# Designing a minibinder against a TfoX/Sxy family protein

A phenylalanine on a loop of the target sits between two helices of the starting binder and touches side chains from both. The target is a TfoX/Sxy family protein from Phyllobacteriaceae, possibly a single domain of it, and the binder is a helical miniprotein of 70 residues. Every structure and binding outcome described here is computed, not measured.

Target sequence: MAITKEFAAYLEDLFSVLPGSHARRMFGGVGVFRQGLMYALALEDGKICLKADTETHADFQAEGCKPWIYERDGKKMDMGYWEIPERLMDDADELRQWAEKAFDVALRADARKSPKQRKFTG

Starting binder: SKEKKVEEIKELIKMIKKGKLTKEELIDYWDTFIDKMQDFDEDSEVAVELFKMFMEILLEKLEELEEEEQ

Predicted starting complex, target first:
Amino acid sequence: MAITKEFAAYLEDLFSVLPGSHARRMFGGVGVFRQGLMYALALEDGKICLKADTETHADFQAEGCKPWIYERDGKKMDMGYWEIPERLMDDADELRQWAEKAFDVALRADARKSPKQRKFTG
Amino acid sequence: SKEKKVEEIKELIKMIKKGKLTKEELIDYWDTFIDKMQDFDEDSEVAVELFKMFMEILLEKLEELEEEEQ
Repeated sequence: MAITKEFAAYLEDLFSVLPGSHARRMFGGVGVFRQGLMYALALEDGKICLKADTETHADFQAEGCKPWIYERDGKKMDMGYWEIPERLMDDADELRQWAEKAFDVALRADARKSPKQRKFTG
Repeated sequence: SKEKKVEEIKELIKMIKKGKLTKEELIDYWDTFIDKMQDFDEDSEVAVELFKMFMEILLEKLEELEEEEQ
């Protein structure tokens, strides 16, 4: 099922708790970006995920959340995004804290790229 | 131009196919792909097709890595 423009607008409003966030439809879902880096997304089924790494996995695991595993034709890959606890939808202050950590994950990932990987050259 | 943006994605795919990559490097290429896809219109058919192509290559490469670990 394709993500509607209404749902993308909902996500942009939800993540406005972290100023400078913008939501856009992409890949049949929604990507949430700040300063040009994606730190959150919604899957085609509407599940909302945040970017995670080894510094933040424990937060998601403590809440019983699952990683997003992309699957096609029997092949699977952990994409580095984890589903968030449903309670965050009703707690703007805590959602902001989680979103801040997810954006920090995006910053760490960007900082560790080699100059060649950061610049896609033909 | 749109053609230039598509060529950038194709070059990214070539780099993935060419290299002997770690799983972490595959995730870095995914991040780079996401950055480049911001240049396309929302929900465009071209963007969807590029995503499908990119993910197919990424998954094939991951499968190769997992086979080597066995």

That phenylalanine is the target's Phe27. Binder helix 2 runs past it and also reaches the target's Phe33, Met79 and Arg112, while helix 3 lies along Tyr70 and Met77. Each step makes one or two substitutions in the template, meaning the best design so far, and is compared with it.

## Step 1: Gln38→Ile

Within the binder, the Gln38→Ile change decreases predicted affinity for the target. In helix 2, Gln38 lies against the target's Phe33 and Gly36 and hydrogen bonds to the Gly36 backbone, while its own backbone bonds to the target's Arg24. Isoleucine keeps the Arg24 and Phe33 contacts but loses Gly36. Its side chain cannot hydrogen bond, which probably explains the decline. Gln38 stays.

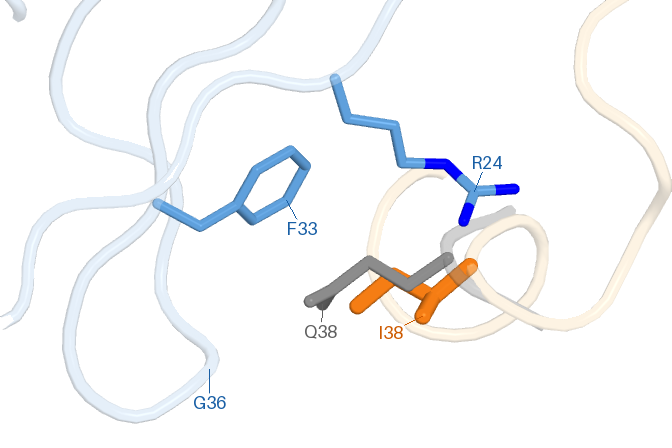
Gln38→Ile beside the target's Arg24, Phe33 and Gly36, with the old side chain gray, the new one orange and target residues blue. Throughout, dashed lines are the polar contacts of just the one model drawn; the text counts only contacts that most of the models share.

## Step 2: Glu11→Asp

Binding is modelled for Glu11→Asp, which neither helps nor hurts it. Glu11, in helix 1, rests on Phe120 near the end of the target chain, and the shorter aspartate makes no lasting contact. This peripheral touch seems to contribute little, and the template is unchanged.

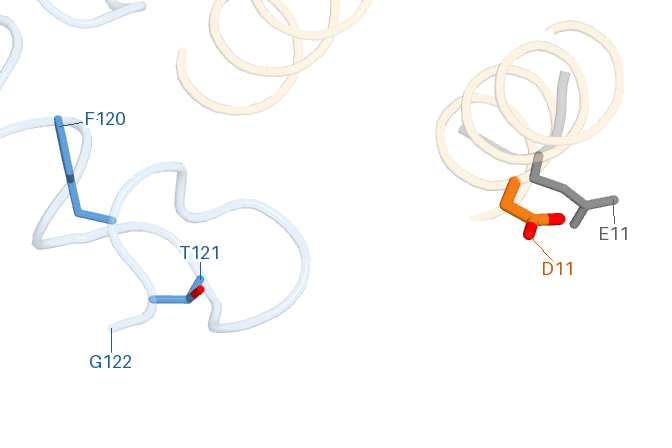
Glu11→Asp with the target's Phe120, Thr121 and Gly122.

## Step 3: Lys52→Asp

The complex formed by the target and the binder bearing Lys52→Asp is predicted to be no different in strength from the template's. Lys52, in helix 3, hydrogen bonds through its backbone to the target's Arg72, and aspartate trades this for a salt bridge with the same arginine. The charges now match well, but the exchange may simply be an even one. Lys52 is retained.

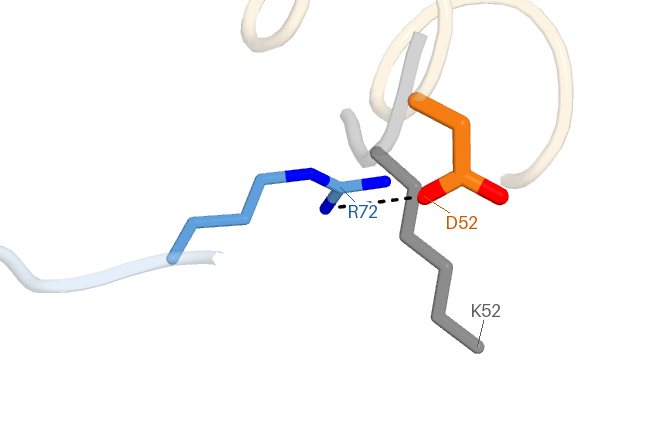
Lys52→Asp next to the target's Arg72.

## Step 4: Phe51→Leu

Predicted affinity for the Phe51→Leu variant goes down. The phenylalanine on helix 3 bridges the target's Phe27 and Tyr70, whereas leucine reaches only Phe27. The binder's Phe33 also loses touch with that target ring. A broad aromatic side chain seems to fill this space better than a smaller aliphatic one, and Phe51 stays.

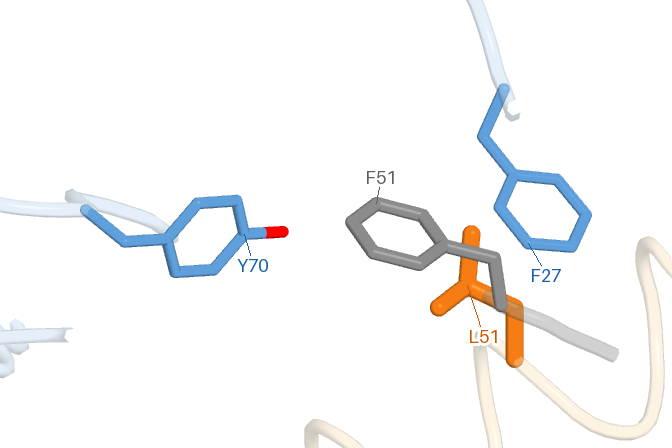
Phe51→Leu with the target's Phe27 and Tyr70.

## Step 5: Ile9→Pro and Glu25→Gln

The Ile9→Pro and Glu25→Gln substitutions are together neutral with respect to predicted affinity. Ile9 in helix 1 only grazes the target's Phe120, and Glu25 in helix 2 only grazes its Gln117. Neither replacement holds a contact. Proline usually disturbs a helix, so its tolerance here suggests that the modelled interface depends little on this part of helix 1. Neither substitution is kept.

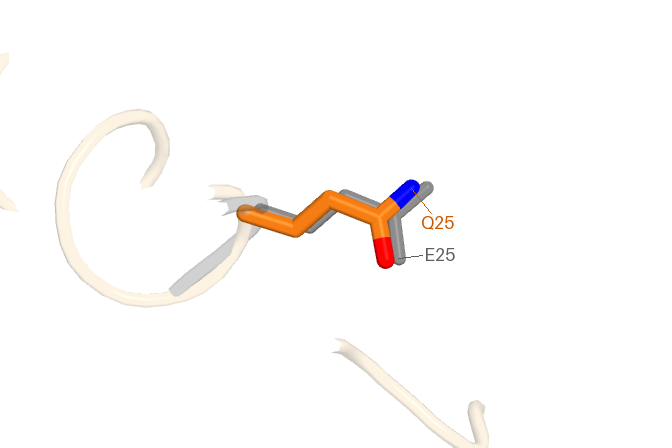
Glu25→Gln, with no target residue near enough to be drawn.

## Step 6: Met55→Phe and Leu58→Thr

Within the binder, changing Met55→Phe and Leu58→Thr lowers predicted affinity. Both positions are on helix 3. Met55 lies across the target's Tyr70 and Met79, while phenylalanine meets Tyr70 and Arg72 and leaves Met79. The small, polar threonine gives up the contact of Leu58 with the target's Met77. Poorer coverage of the two target methionines is a plausible cause, though the substitutions cannot be judged separately. Both are dropped.

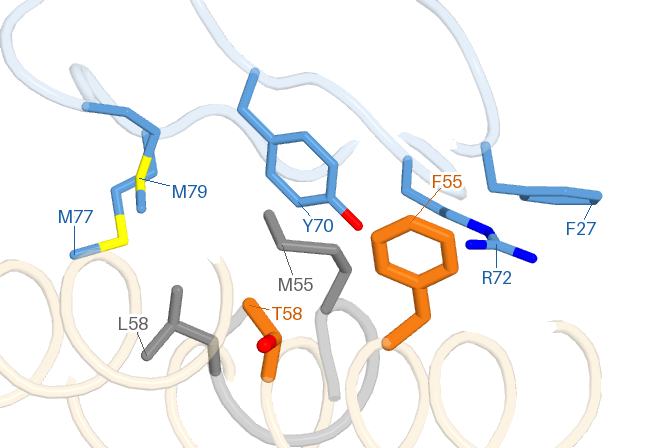
Met55→Phe and Leu58→Thr among the target's Phe27, Tyr70, Arg72, Met77 and Met79.

## Step 7: Gln38→Tyr and Leu58→Ile

Modelled together, Gln38→Tyr and Leu58→Ile hurt binding. Ile58 still touches the target's Met77, as leucine does. Tyr38 leans on the target's Arg24 and Phe33 but, like the isoleucine of step 1, lacks the hydrogen bond to Gly36. The repeated loss points toward position 38, although Ile58 may share the cost. The template stays as it is.

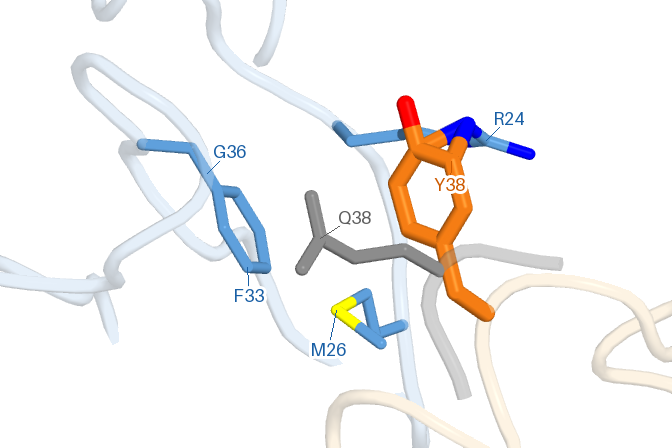
Gln38→Tyr with the target's Arg24, Met26, Phe33 and Gly36.

## Step 8: Glu63→Lys

The complex bearing Glu63→Lys is expected to be about as tight as the template's. Glu63, late in helix 3, forms a salt bridge with the target's Lys75, and the charge reversal leaves no stable contact. An ion pair at the rim is probably worth little because water competes for both partners. Glu63 remains.

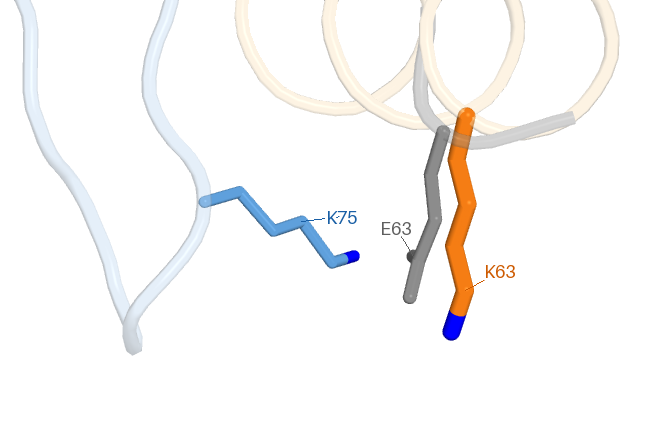
Glu63→Lys near the target's Lys75.

## Step 9: Trp30→Phe

Predicted affinity for the Trp30→Phe variant goes up. Trp30, in helix 2, rests on the target's Met79. Phenylalanine keeps that contact and adds one with the target's Trp68. The smaller, wholly nonpolar ring apparently settles between these residues more readily than the indole does. Phe30 becomes part of the template.

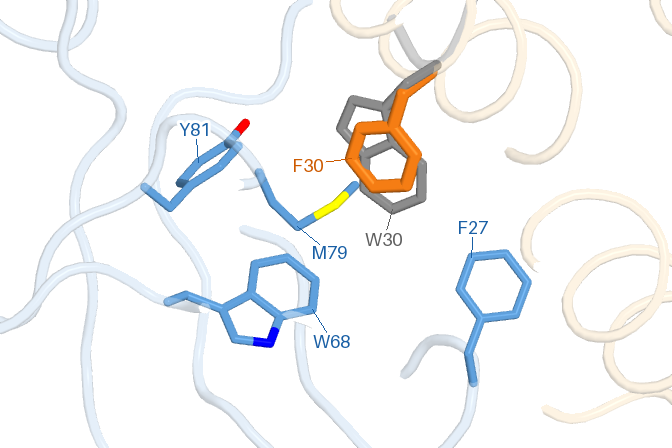
Trp30→Phe among the target's Phe27, Trp68, Met79 and Tyr81.

## Step 10: Tyr29→His and Gln38→Asp

The Tyr29→His and Gln38→Asp substitutions reduce predicted affinity. Tyr29, in helix 2, lies against the target's Gln117, a contact histidine does not maintain. Asp38 only brushes the target's Arg24, losing the hydrogen bonds to Arg24 and Gly36 and the packing on Phe33. Either change could matter, but the aspartate result suggests that position 38 needs glutamine's reach and hydrogen bond donor, not just polarity. Neither is kept.

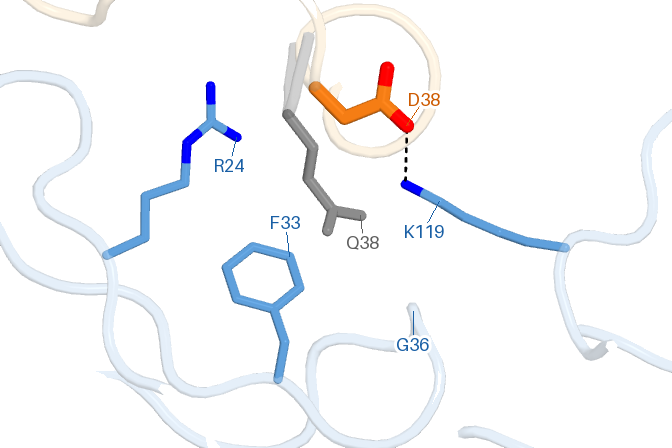
Gln38→Asp with the target's Arg24, Phe33, Gly36 and Lys119.

## Step 11: Asp35→Lys

Within the binder, the Asp35→Lys change decreases computed affinity. Asp35, in helix 2, forms a salt bridge with the target's Lys113 and touches its Lys119. Lysine loses both and lies against the target's Thr121 instead, and the binder's Phe30 parts from the target's Trp68. A positive charge probably sits poorly near the two target lysines. Asp35 stays.

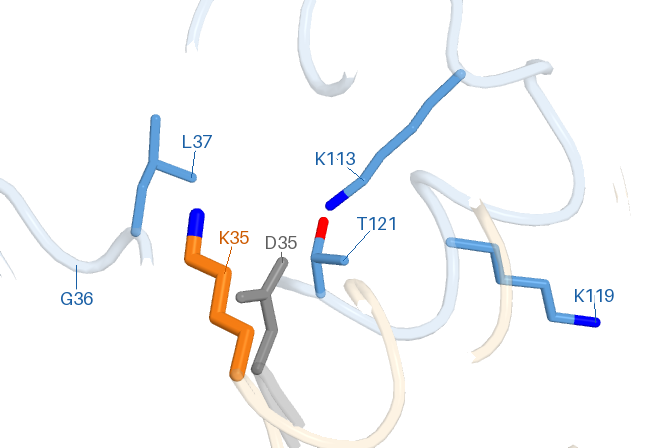
Asp35→Lys with the target's Gly36, Leu37, Lys113, Lys119 and Thr121.

## Step 12: Ile27→His and Glu56→Lys

In the model, Ile27→His and Glu56→Lys together help binding. In this template Ile27, on helix 2, only skims the target stretch from Met77 to Gly80. Histidine hydrogen bonds to the backbone of the target's Asp78 and packs against Met79, pairing a polar group with a flat surface. Position 56, on helix 3, merely grazes the target's Arg72 before and after. The contacts point to His27, but no variant separates the two, and both enter the template.

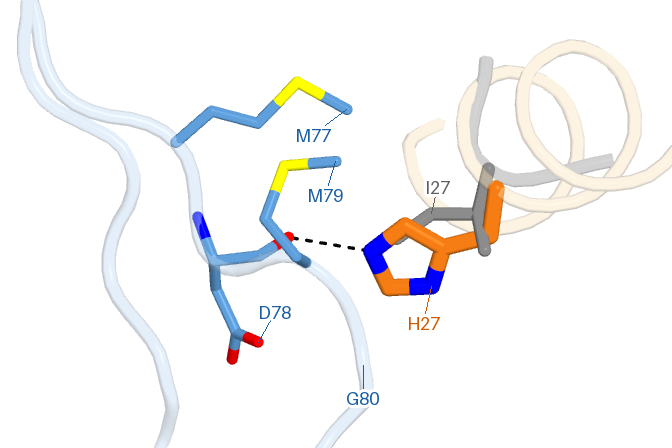
Ile27→His along the target's Met77, Asp78, Met79 and Gly80.

## Step 13: Met37→Leu

The complex bearing Met37→Leu is predicted to be no tighter or looser than the template's. Met37, in helix 2, contacts the target's Phe27, whereas leucine contacts the neighboring Met26. The binder's Phe33 also comes away from Phe27. The new nonpolar contact may offset these losses. Met37 is retained.

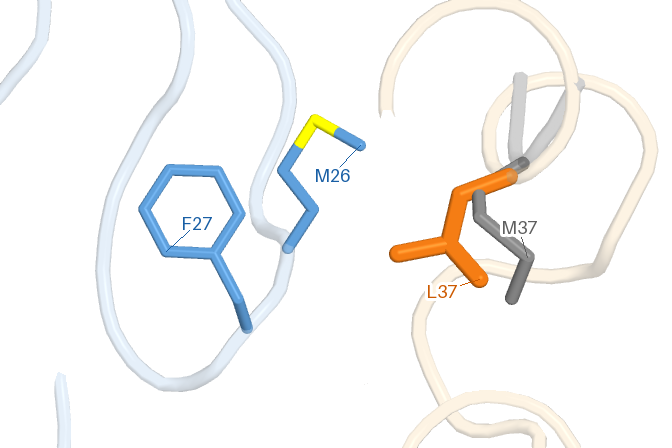
Met37→Leu beside the target's Met26 and Phe27.

## Step 14: Glu24→Trp and Met55→Val

Predicted affinity for the variant with Glu24→Trp and Met55→Val stays about the same. Glu24, in helix 2, packs against and forms a salt bridge with the target's Arg112, while tryptophan finds no steady partner. Val55 keeps both the Tyr70 and Met79 contacts on the target, unlike the phenylalanine of step 6. This suggests that the salt bridge is dispensable and that a smaller nonpolar residue can serve at position 55. The template is unchanged.

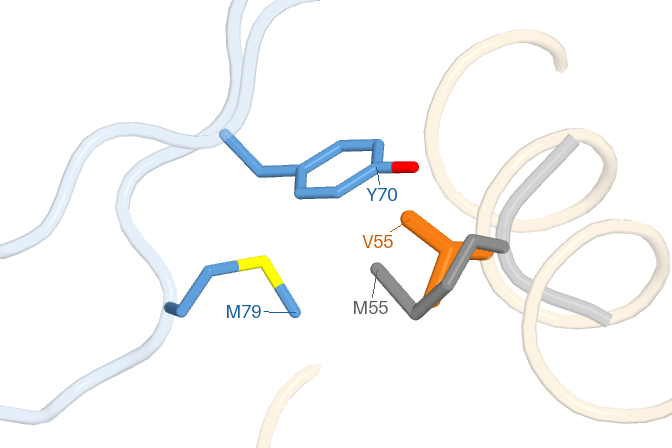
Met55→Val with the target's Tyr70 and Met79.

## Step 15: Glu8→Asp

The Glu8→Asp substitution is neutral with respect to predicted affinity. In the current template this helix 1 position has no lasting contact with the target, and shortening the side chain while keeping its charge creates none. Glu8 stays.

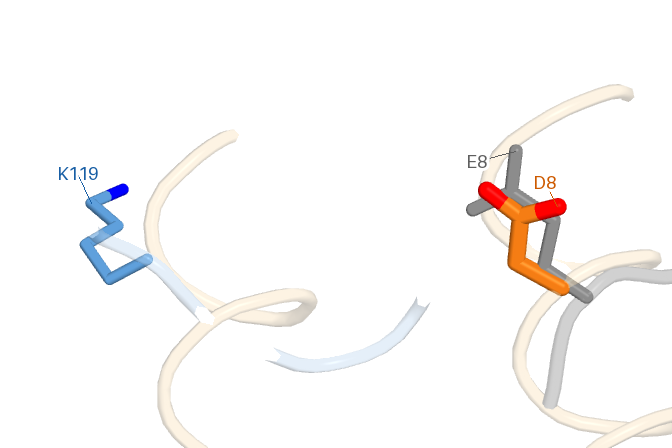
Glu8→Asp with the target's Lys119.

## Step 16: Phe51→Gln and Glu63→Asn

Within the binder, changing Phe51→Gln and Glu63→Asn decreases predicted affinity. Gln51 still touches the target's Phe27 and adds a hydrogen bond to its backbone, but it loses Tyr70, as leucine does in step 4. Asn63 stays against the target's Lys75 without the salt bridge. Since losing that bridge costs little in step 8, the missing aromatic ring is the likelier cause. Both substitutions are dropped.

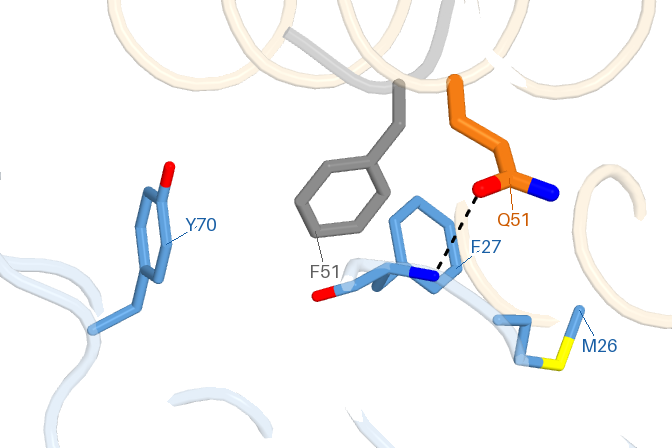
Phe51→Gln with the target's Met26, Phe27 and Tyr70.

## Step 17: Asp35→Pro and Glu63→Arg

Modelled together, Asp35→Pro and Glu63→Arg hurt binding severely. In this template Asp35 only brushes the target's Gly36, and proline only brushes its Phe33. Arg63 loses contact with the target's Lys75, much as lysine does in step 8. These contacts do not explain so large a drop. Proline lacks a backbone hydrogen bond donor and may distort helix 2, which carries much of the interface, although its effect is not isolated. Neither substitution is kept.

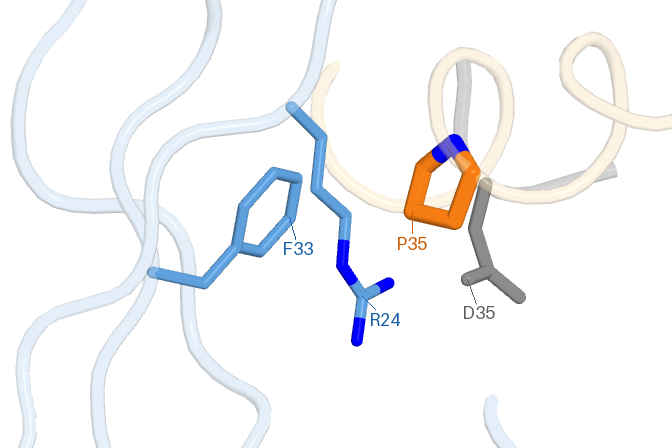
Asp35→Pro near the target's Arg24 and Phe33, with the old binder laid onto the new pose.

## Step 18: Asp28→Ile

The complex bearing Asp28→Ile is predicted to be tighter than the template's. Asp28, in helix 2, forms a salt bridge with the target's Arg112. Isoleucine instead packs against both Arg112 and Lys113, whose long side chains offer nonpolar surface below their charged tips. Nearby, the binder's Thr32 settles against the target's Gln117, and its Asp35 regains the salt bridge with Lys113, though it also nears the like-charged Asp110. The new packing appears to outweigh the lost ion pair, and Ile28 is carried forward.

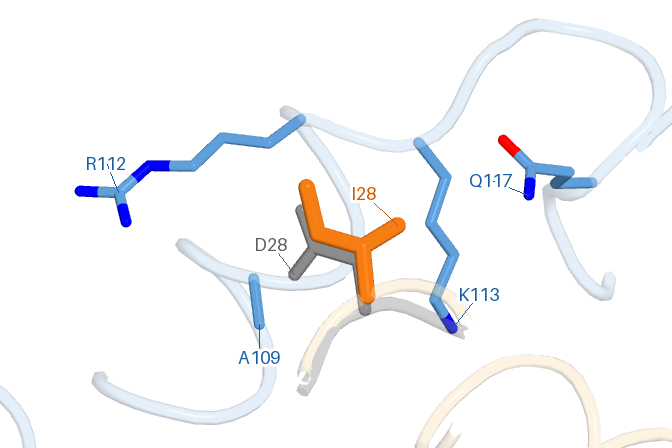
Asp28→Ile with the target's Ala109, Arg112, Lys113 and Gln117.

## The resulting design

The best design carries Ile27→His, Asp28→Ile, Trp30→Phe and Glu56→Lys. It is predicted to bind far better than the starting binder, and its interface is modelled with confidence.

Final binder: SKEKKVEEIKELIKMIKKGKLTKEELHIYFDTFIDKMQDFDEDSEVAVELFKMFMKILLEKLEELEEEEQ

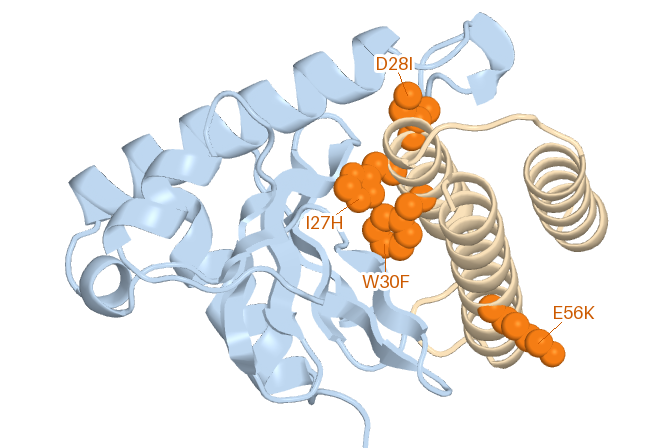
The final complex, with the target pale blue, the binder pale orange and side chains that differ from the start shown as orange spheres.

## What this target wants from a binder

The predictions favor a nonpolar core supplied by helices 2 and 3. Binder position 51 prefers an aromatic ring spanning the target's Phe27 and Tyr70, and position 30 does better with phenylalanine than tryptophan against Trp68 and Met79. The binder's Phe33 and Met37 also flank the target's Phe27. Methionine or, apparently, valine suits position 55, and binder leucines 26, 58, 59 and 62 cover the target's Met77.

Around that core, the predictions favor side chains that bond to the target's backbone: glutamine at position 38 for Gly36 and probably histidine at position 27 for Asp78. Position 28 prefers isoleucine packed along the target's Arg112 and Lys113, while position 35 is best left as aspartate. Salt bridges from binder positions 24, 52 and 63 appear to count for little, as do the helix 1 positions tried.

The changes to avoid, by these predictions, are replacing Gln38, removing the ring at position 51, uncovering the target's Met77 and Met79, and placing a positive charge or, probably, a proline at position 35.